Edits to a minibinder against an RNA 2',3'-cyclic phosphodiesterase

The target is the RNA 2',3'-cyclic phosphodiesterase from Usitatibacter.

Target sequence: MARLFFALRPSAPALAALAALGESLARQSGGRAVPAAKIHLTLAFLGEVEPQRVAMARGAADAVGSERFEARCDQVGSFRGAGVAWAGMSEMPAGLVRLAASLAARLRDAGFVLETRPFVPHLTLVRRVERAVPVTPIAPIAWTMEGFSLVESDLRSGRYVERGSWGGKQGTR

Starting binder: QKLKEFDNELDALFEDYEYMPDYIEYLESLAKKVKTFKKYMKKHPKYFKNSKEYKQFKKFEKDVKEQLKKLKQ

Computed backbone of the complex, before any changes:
Amino acid sequence: MARLFFALRPSAPALAALAALGESLARQSGGRAVPAAKIHLTLAFLGEVEPQRVAMARGAADAVGSERFEARCDQVGSFRGAGVAWAGMSEMPAGLVRLAASLAARLRDAGFVLETRPFVPHLTLVRRVERAVPVTPIAPIAWTMEGFSLVESDLRSGRYVERGSWGGKQGTR
Amino acid sequence: QKLKEFDNELDALFEDYEYMPDYIEYLESLAKKVKTFKKYMKKHPKYFKNSKEYKQFKKFEKDVKEQLKKLKQ
């Protein structure tokens, strides 16, 4: 089984700011800060996928158009059930909404099961939260999103392995 | 080594719930994994008894069970 998700990565300056915010939220919430290298915005979570279906996930993403858009995290909060604290957006960029919707549609057409709740973009900054973080405004952290990736979570090492990328740098050949 | 892999797997359980809290088949699989992790924690009280991990895990177990019950109605 391959543990897979599609994600956007913040720019290096935004990652640094988000990691610092995560350290502060970890102290507030009693949780564990996510390392900068693992901070991401999940577009579509696939979970455990049979290895022979990984090519189908990439094929679905091949049909998705990409666009550049500005992302702006202006609030933090937490999800009690999953025990995470996050950075989020009070207003979702239209480009992000379109990207997530297009990707979800293509993945469902390829037979993947996805969550049915409305897309709520967030970047998980803290895990194993002991105390809830109320939804709270923050000084905005902004960056330009360019392209997205298919990522495998390797539970043995605890590392992310990139399995594909779309709409990013032109040198990917 | 094995505690690190267990720790990564535990985070994966929470992440499954973060992104798939309304898919019954995922939650049923998750509930089985939760049972296995509970047994492991009970067998290793030196590391887990009264730990932050155990307290968080108990709250998580309760939430998963309640969500499954809700979705099956």
């Amino acid at each position: 089984m391959a543990r897979l998700f599609f994600a956007l990565r913040p720019s290096a300056p935004a990652l640094a700011a988000l990691a610092a915010l995560g350290e502060s939220l970890a102290r507030q919430s009693g949780g564990r800060a996510v390392p900068a290298a693992k901070i991401h915005l999940t577009l579509a979570f696939l979970g455990e996928v049979e290895p022979q279906r990984v090519a189908m996930a990439r094929g679905a993403a091949d049909a998705v158009g990409s666009e550049r858009f500005e992302a702006r995290c202006d609030q933090v909060g937490s999800f009690r059930g999953a025990g995470v604290a996050w950075a989020g957006m009070s207003e979702m960029p239209a480009g992000l909404v379109r990207l997530a919707a297009s990707l979800a549609a293509r993945l469902r057409d390829a037979g993947f099961v996805l969550e049915t709740r409305p897309f709520v973009p967030h970047l998980t900054l803290v895990r194993r939260v002991e105390r809830a973080v109320p939804v709270t405004p923050i000084a905005p952290i902004a960056w330009t999103m360019e392209g997205f990736s298919l990522v495998e979570s390797d539970l043995r090492s605890g590392r992310y392995v990139e399995r594909g990328s779309w709409g990013g740098k032109q040198g990917t050949r | 080594q094995k505690l690190k892999e267990f720790d990564n797997e535990l985070d994966a359980l929470f992440e499954d719930y973060e992104y798939m809290p309304d898919y019954i088949e995922y939650l049923e699989s998750l509930a089985k994994k939760v049972k296995t992790f509970k047994k492991y924690m009970k067998k290793h009280p030196k590391y887990f008894k009264n730990s932050k991990e155990y307290k968080q895990f108990k709250k998580f177990e309760k939430d998963v069970k309640e969500q499954l019950k809700k979705l099956k109605q």

Every structure and effect described here is predicted, and none rests on a binding measurement.

The first variant is P21Q/D63K. Binder P21 ends helix 1 and lies against target R117, while D63 in helix 3 rests on target G81. The pair gives a better predicted binder and becomes the template for further edits. Q21 only grazes R117, but K63 hydrogen-bonds to the G81 backbone, and binder Y23 gains a bond to the backbone of target L114. Either bond could help, and neither edit can be credited alone.

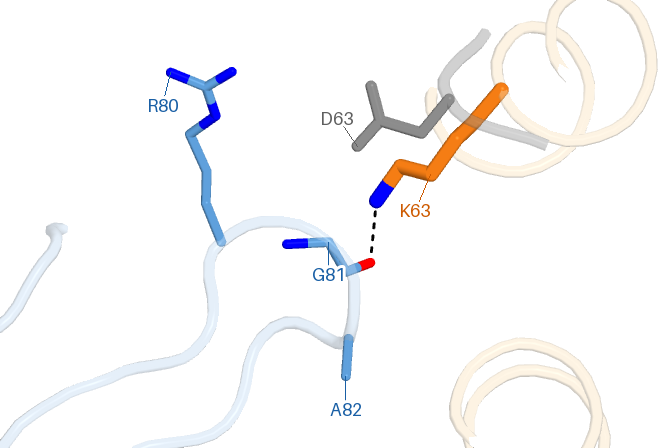
D63K beside target R80, G81 and A82, with the old side chain gray, the new one orange and target residues blue. The close-ups each come from a single predicted structure, whose polar contacts are dashed; the text goes by what most predictions agree on, which may be fewer bonds.

Y23E changes the loop after helix 1, where the tyrosine touches target V113, L114 and T116. This is a better predicted binder, and the edit is kept. The glutamate stays on V113 and trades the L114 backbone bond for one to T116, while binder Y19 gains a hydrogen bond to target T42. A smaller polar residue may let the neighboring helix end settle better.

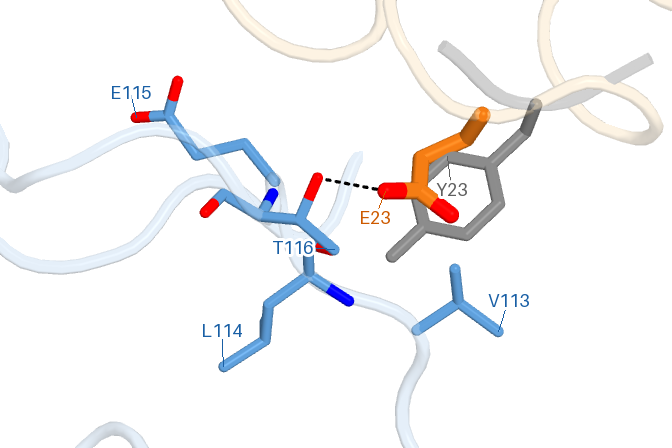
Y23E with target V113, L114, E115 and T116.

L10E/A12G/E18L alters helix 1. L10 lies on target R128, and A12 touches target L155 and makes a backbone hydrogen bond with R3. E18 contacts target A82 and bonds to H122 and, through backbone, R117. The result is a far poorer predicted binder and is dropped. It cannot be placed reliably on the target, so contacts offer no explanation, though glycine could weaken the helix and E10 removes a hydrophobic side chain.

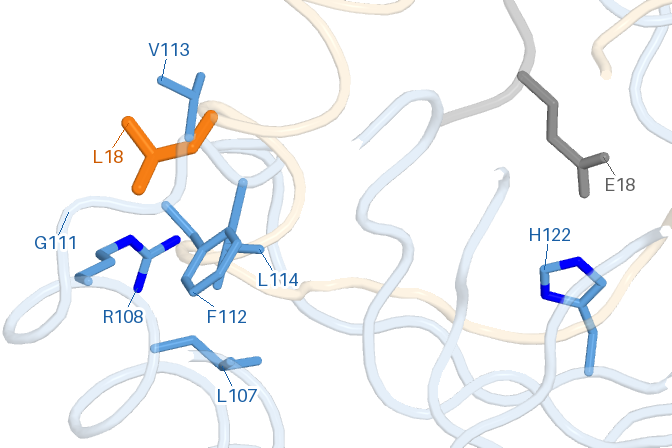
E18L, overlaid on the earlier design's pose, with target residues including V113, L114 and H122.

E18L/M20W repeats the leucine edit and replaces the methionine that lies across target F45, V113, L114 and E115. A better predicted binder results, and it becomes the template. L18 gives up the H122 bond and meets target F79 as well as A82, while W20 covers the same residues as the methionine. More nonpolar surface against the two phenylalanines is a plausible reason, though the edits' shares are unknown. Leucine at 18 was probably not the sole trouble in the previous variant.

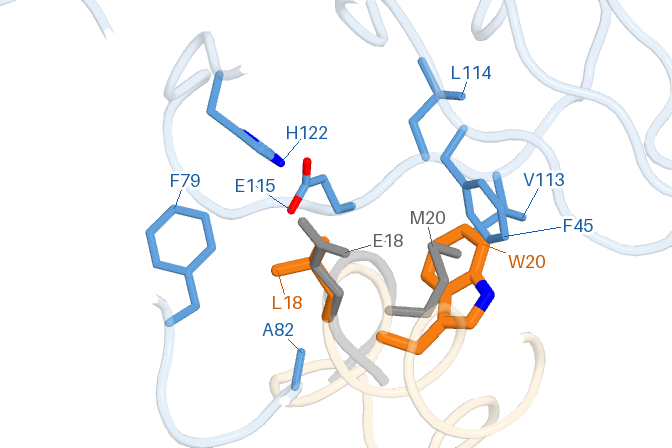
E18L/M20W among target F45, F79, A82, V113, L114, E115 and H122.

In D7Q/F14Y/W20I, the edits replace that tryptophan, an aspartate salt-bridged to target R32 and R128, and a phenylalanine resting on R128. This variant is a much poorer predicted binder, so the template stands. Q7 loses the salt bridges and I20 leaves the F45 patch, whereas Y14 keeps R128 and adds target A82. I suspect the lost charge pairing or the short, branched isoleucine, but neither is tested alone.

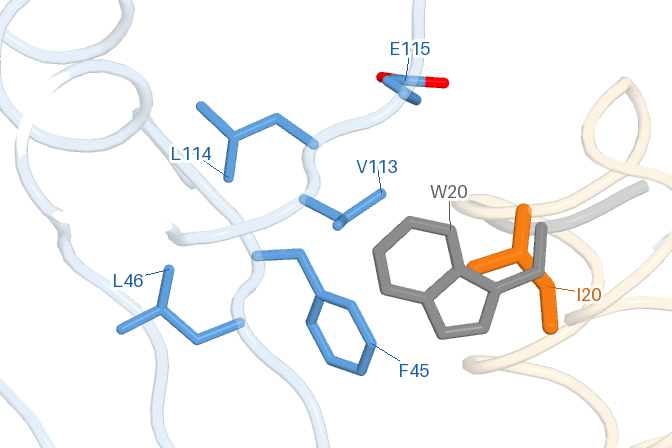
W20I with target F45, L46, V113, L114 and E115.

L3F/Y54E changes positions in helices 1 and 3 that make no lasting contact with the target. Predicted binding is about the same, and the pair is not kept. The new side chains also stay off the target, which probably explains the indifference.

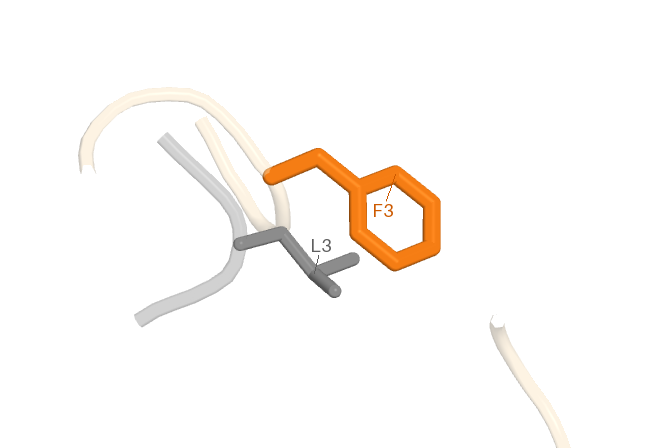
L3F, with no target residue near enough to draw.

Next comes N8Y/Q21L/F60N. N8 touches target L155 and bonds to its backbone, Q21 lies against target R117, and F60 in helix 3 just brushes target G81. Together they make a far poorer predicted binder, which is discarded. No dependable binding geometry emerges. Losing the N8 bond could matter, as could removing an aromatic residue that may support the binder's own core.

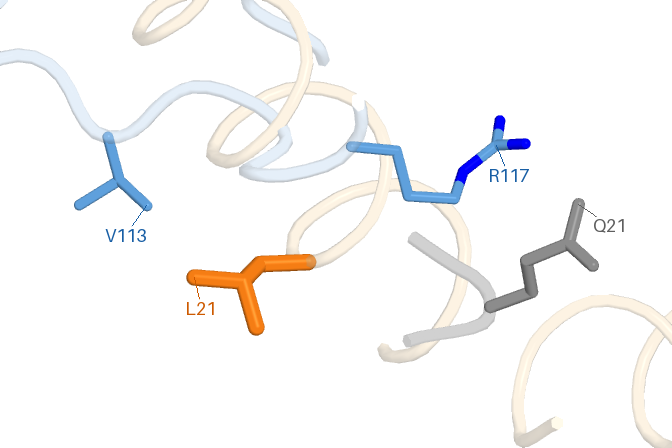
Q21L, overlaid on the earlier design's pose, with target V113 and R117.

L3F/E23N/Y40K combines two positions off the interface, L3 and helix 2's Y40, with the loop glutamate that hydrogen-bonds to target T116. It is a better predicted binder, and all three edits enter the template. N23 loses the T116 bonds and only skims target V113, while F3 and K40 remain clear of the target. The contacts do not explain the gain, but they suggest that bonding to T116 is dispensable.

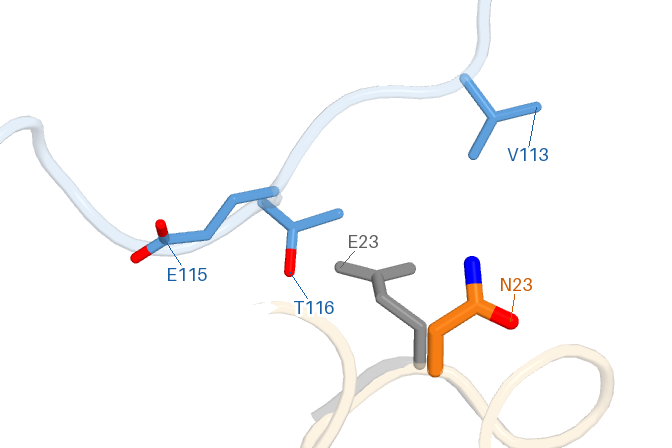
E23N near target V113, E115 and T116.

Y26E replaces a helix 2 tyrosine that leans on target V113. The variant is neither a better nor a poorer predicted binder, and the template keeps Y26. Glutamate still reaches V113, so this contact seems not to need a ring.

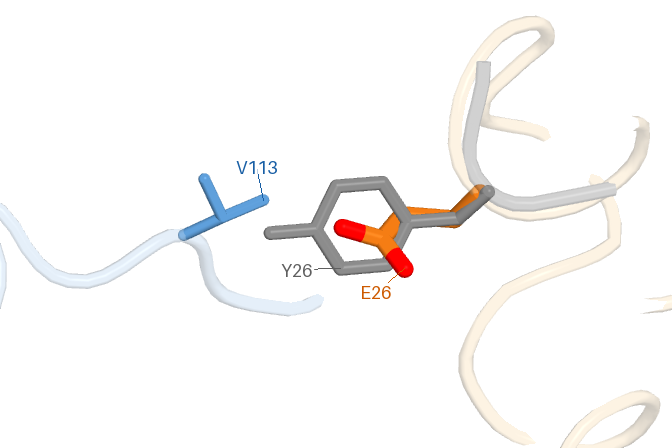
Y26E beside target V113.

D7S/Q56D edits two partners of target R128: D7, which also pairs with target R32, and Q56 in helix 3, which bonds to R128's side chain and backbone. Predicted binding hardly moves, and neither edit is adopted. S7 hydrogen-bonds to R128, while binder D56 and E53 form salt bridges with it. These may make up for the lost aspartate, although D56 also sits near the like charge of target E130.

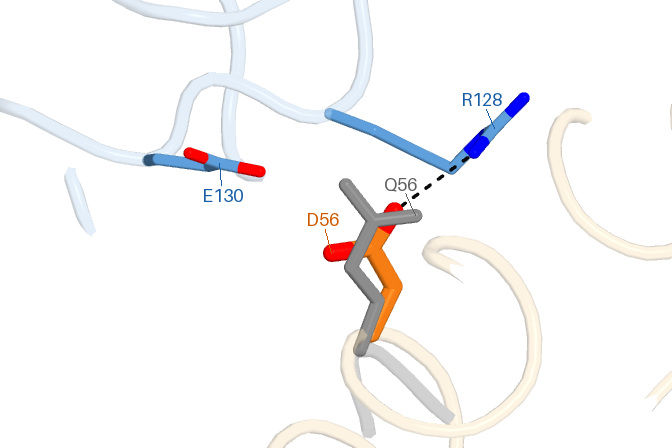
Q56D with target R128 and E130.

Q56N shortens the same glutamine that holds target R128. It yields an equally good predicted binder, more or less, and Q56 stays. The asparagine has only glancing contact with target R128 and V129, which suggests that the glutamine's hydrogen bonds contribute little.

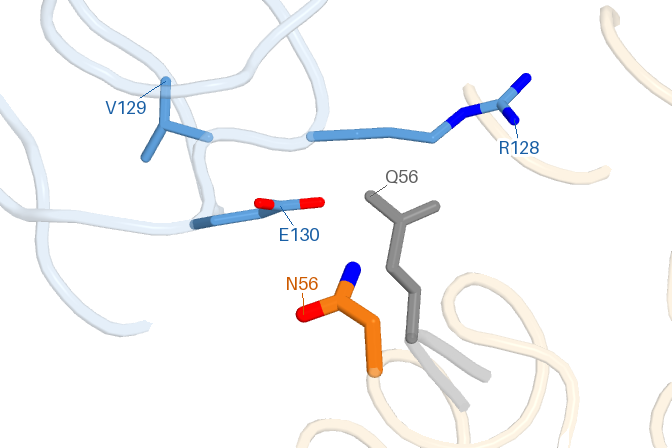
Q56N with target R128, V129 and E130.

A31L/K63D enlarges a helix 2 alanine away from the target and restores the original aspartate where K63 touches target G81. There is no real change in predicted binding, and the template is retained. Neither new residue holds a target contact, so the lysine looks unnecessary in this background.

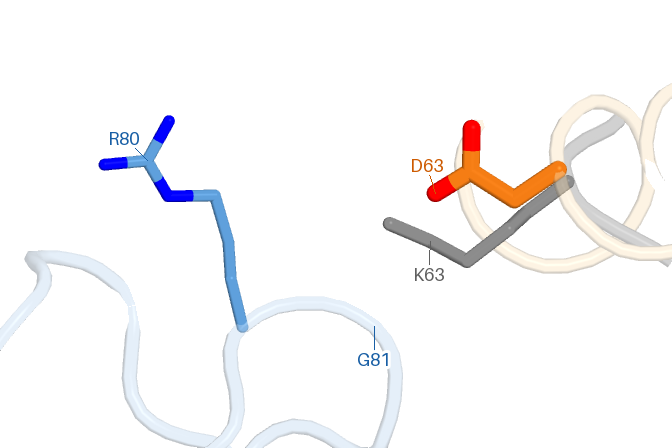
K63D near target R80 and G81.

In K59R/K65E, both helix 3 lysines start without a persistent target partner. The variant is a comparable predicted binder and is set aside. R59 forms a salt bridge with target E130, and binder K63 bonds to the backbones of target R80 and G81. Such polar contacts may do little more than repay the cost of displacing water.

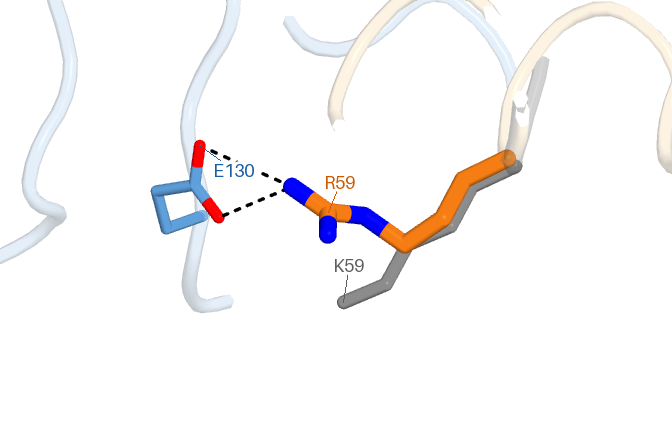
K59R with target E130.

P45K/K65E pairs the same helix 3 edit with one in the loop before that helix, also out of contact with the target. Predicted binding stays level, and the edits are left behind. Neither replacement engages the target, the likely reason for so little effect.

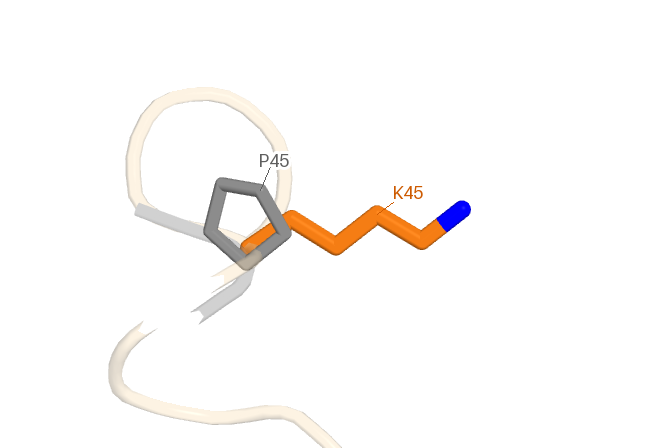
P45K, with no target residue within drawing distance.

Y19L/E53W replaces a helix 1 tyrosine that hydrogen-bonds to target T42 and lies against F45 and E115, along with a helix 3 glutamate at the fringe of target R128. This is a much poorer predicted binder and is not carried forward. L19 retains only F45, binder W20 loses its own contact with F45, and W53 scarcely meets R128. The tyrosine is the likelier cause, since it may both anchor on T42 and position the tryptophan, but E53W could contribute.

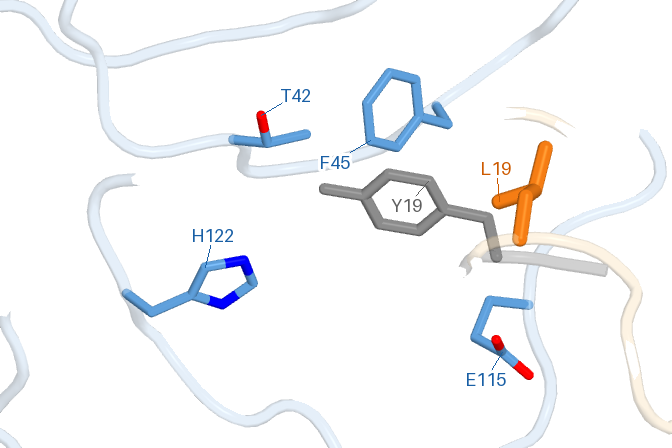
Y19L among target T42, F45, E115 and H122.

Y26E/K63D combines earlier edits at the residues touching target V113 and G81, respectively. The outcome is a predicted binder on a par with the template, which stays. E26 now hardly reaches V113 and D63 leaves G81, so both contacts appear peripheral.

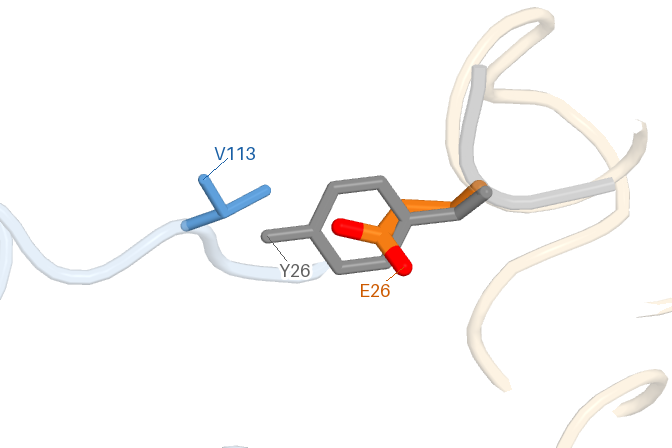
Y26E and target V113.

D7S/N50G/K70E again removes the aspartate paired with target R32 and R128, and changes a loop asparagine and a helix 3 lysine that are off the interface. Predicted binding is essentially unchanged, and none of the edits is kept. S7 hydrogen-bonds to both arginines, and binder E53 again forms a salt bridge with R128. Position 7 thus seems able to do without a charge when a nearby acid steps in.

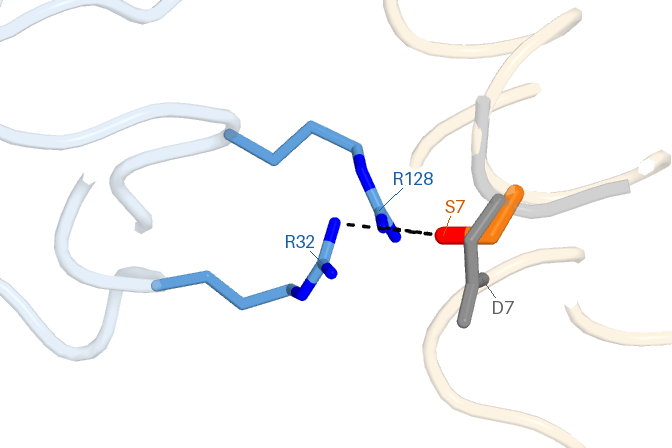
D7S with target R32 and R128.

F14D/Q21E/K33L changes the phenylalanine on target R128, the glutamine on target R117, and a helix 2 lysine close to the like charge of target R3. What results is a far poorer predicted binder, and it is rejected. E21 gains a salt bridge with R117 and L33 removes the repulsion, but D14 makes only faint contact with target A82 and R128. Binder E5 and N8 also stop resting against target R156 and L155. Losing the ring at 14 may unseat helix 1, although that edit is not isolated.

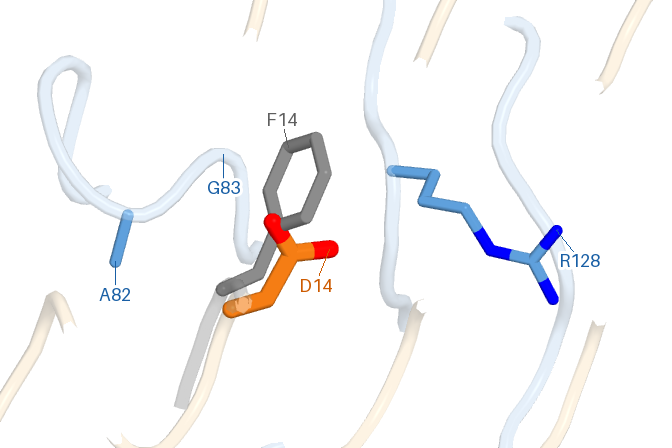
F14D near target A82, G83 and R128.

The best design is therefore the template established by L3F/E23N/Y40K. It differs from the start by L3F/E18L/M20W/P21Q/Y23N/Y40K/D63K and is a far better predicted binder, with a confidently modelled interface.

Final binder: QKFKEFDNELDALFEDYLYWQDNIEYLESLAKKVKTFKKKMKKHPKYFKNSKEYKQFKKFEKKVKEQLKKLKQ

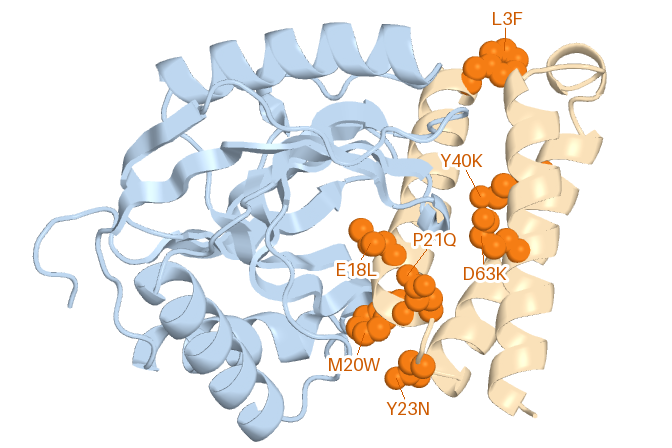
The whole final complex, with the target pale blue, the binder pale orange and side chains that differ from the start as orange spheres.

The predictions favor a binder whose first helix carries the interface and ends in a cluster of large, mostly nonpolar side chains. That means leucine at 18 against target F79 and A82, tyrosine at 19 reaching target T42 and F45, and tryptophan at 20 across target F45, V113 and L114. Phenylalanine at 14 on target R128 and asparagine at 8 on target L155 also look worth keeping, as does glutamine at 21, though all these preferences come from combined edits. At 23, a smaller polar residue is favored over tyrosine.

The target's arginines are met by acids along the same helix, with binder D7 and D11 at target R128 and binder E15 and D16 at target R3. Serine can stand in at 7. The changes to avoid, as far as the predictions show, are shrinking the aromatics at 19 and 20, putting acids in place of the hydrophobic residues at 10 and 14, and introducing glycine at 12. Adding polar contacts from helix 3 brings no clear predicted gain.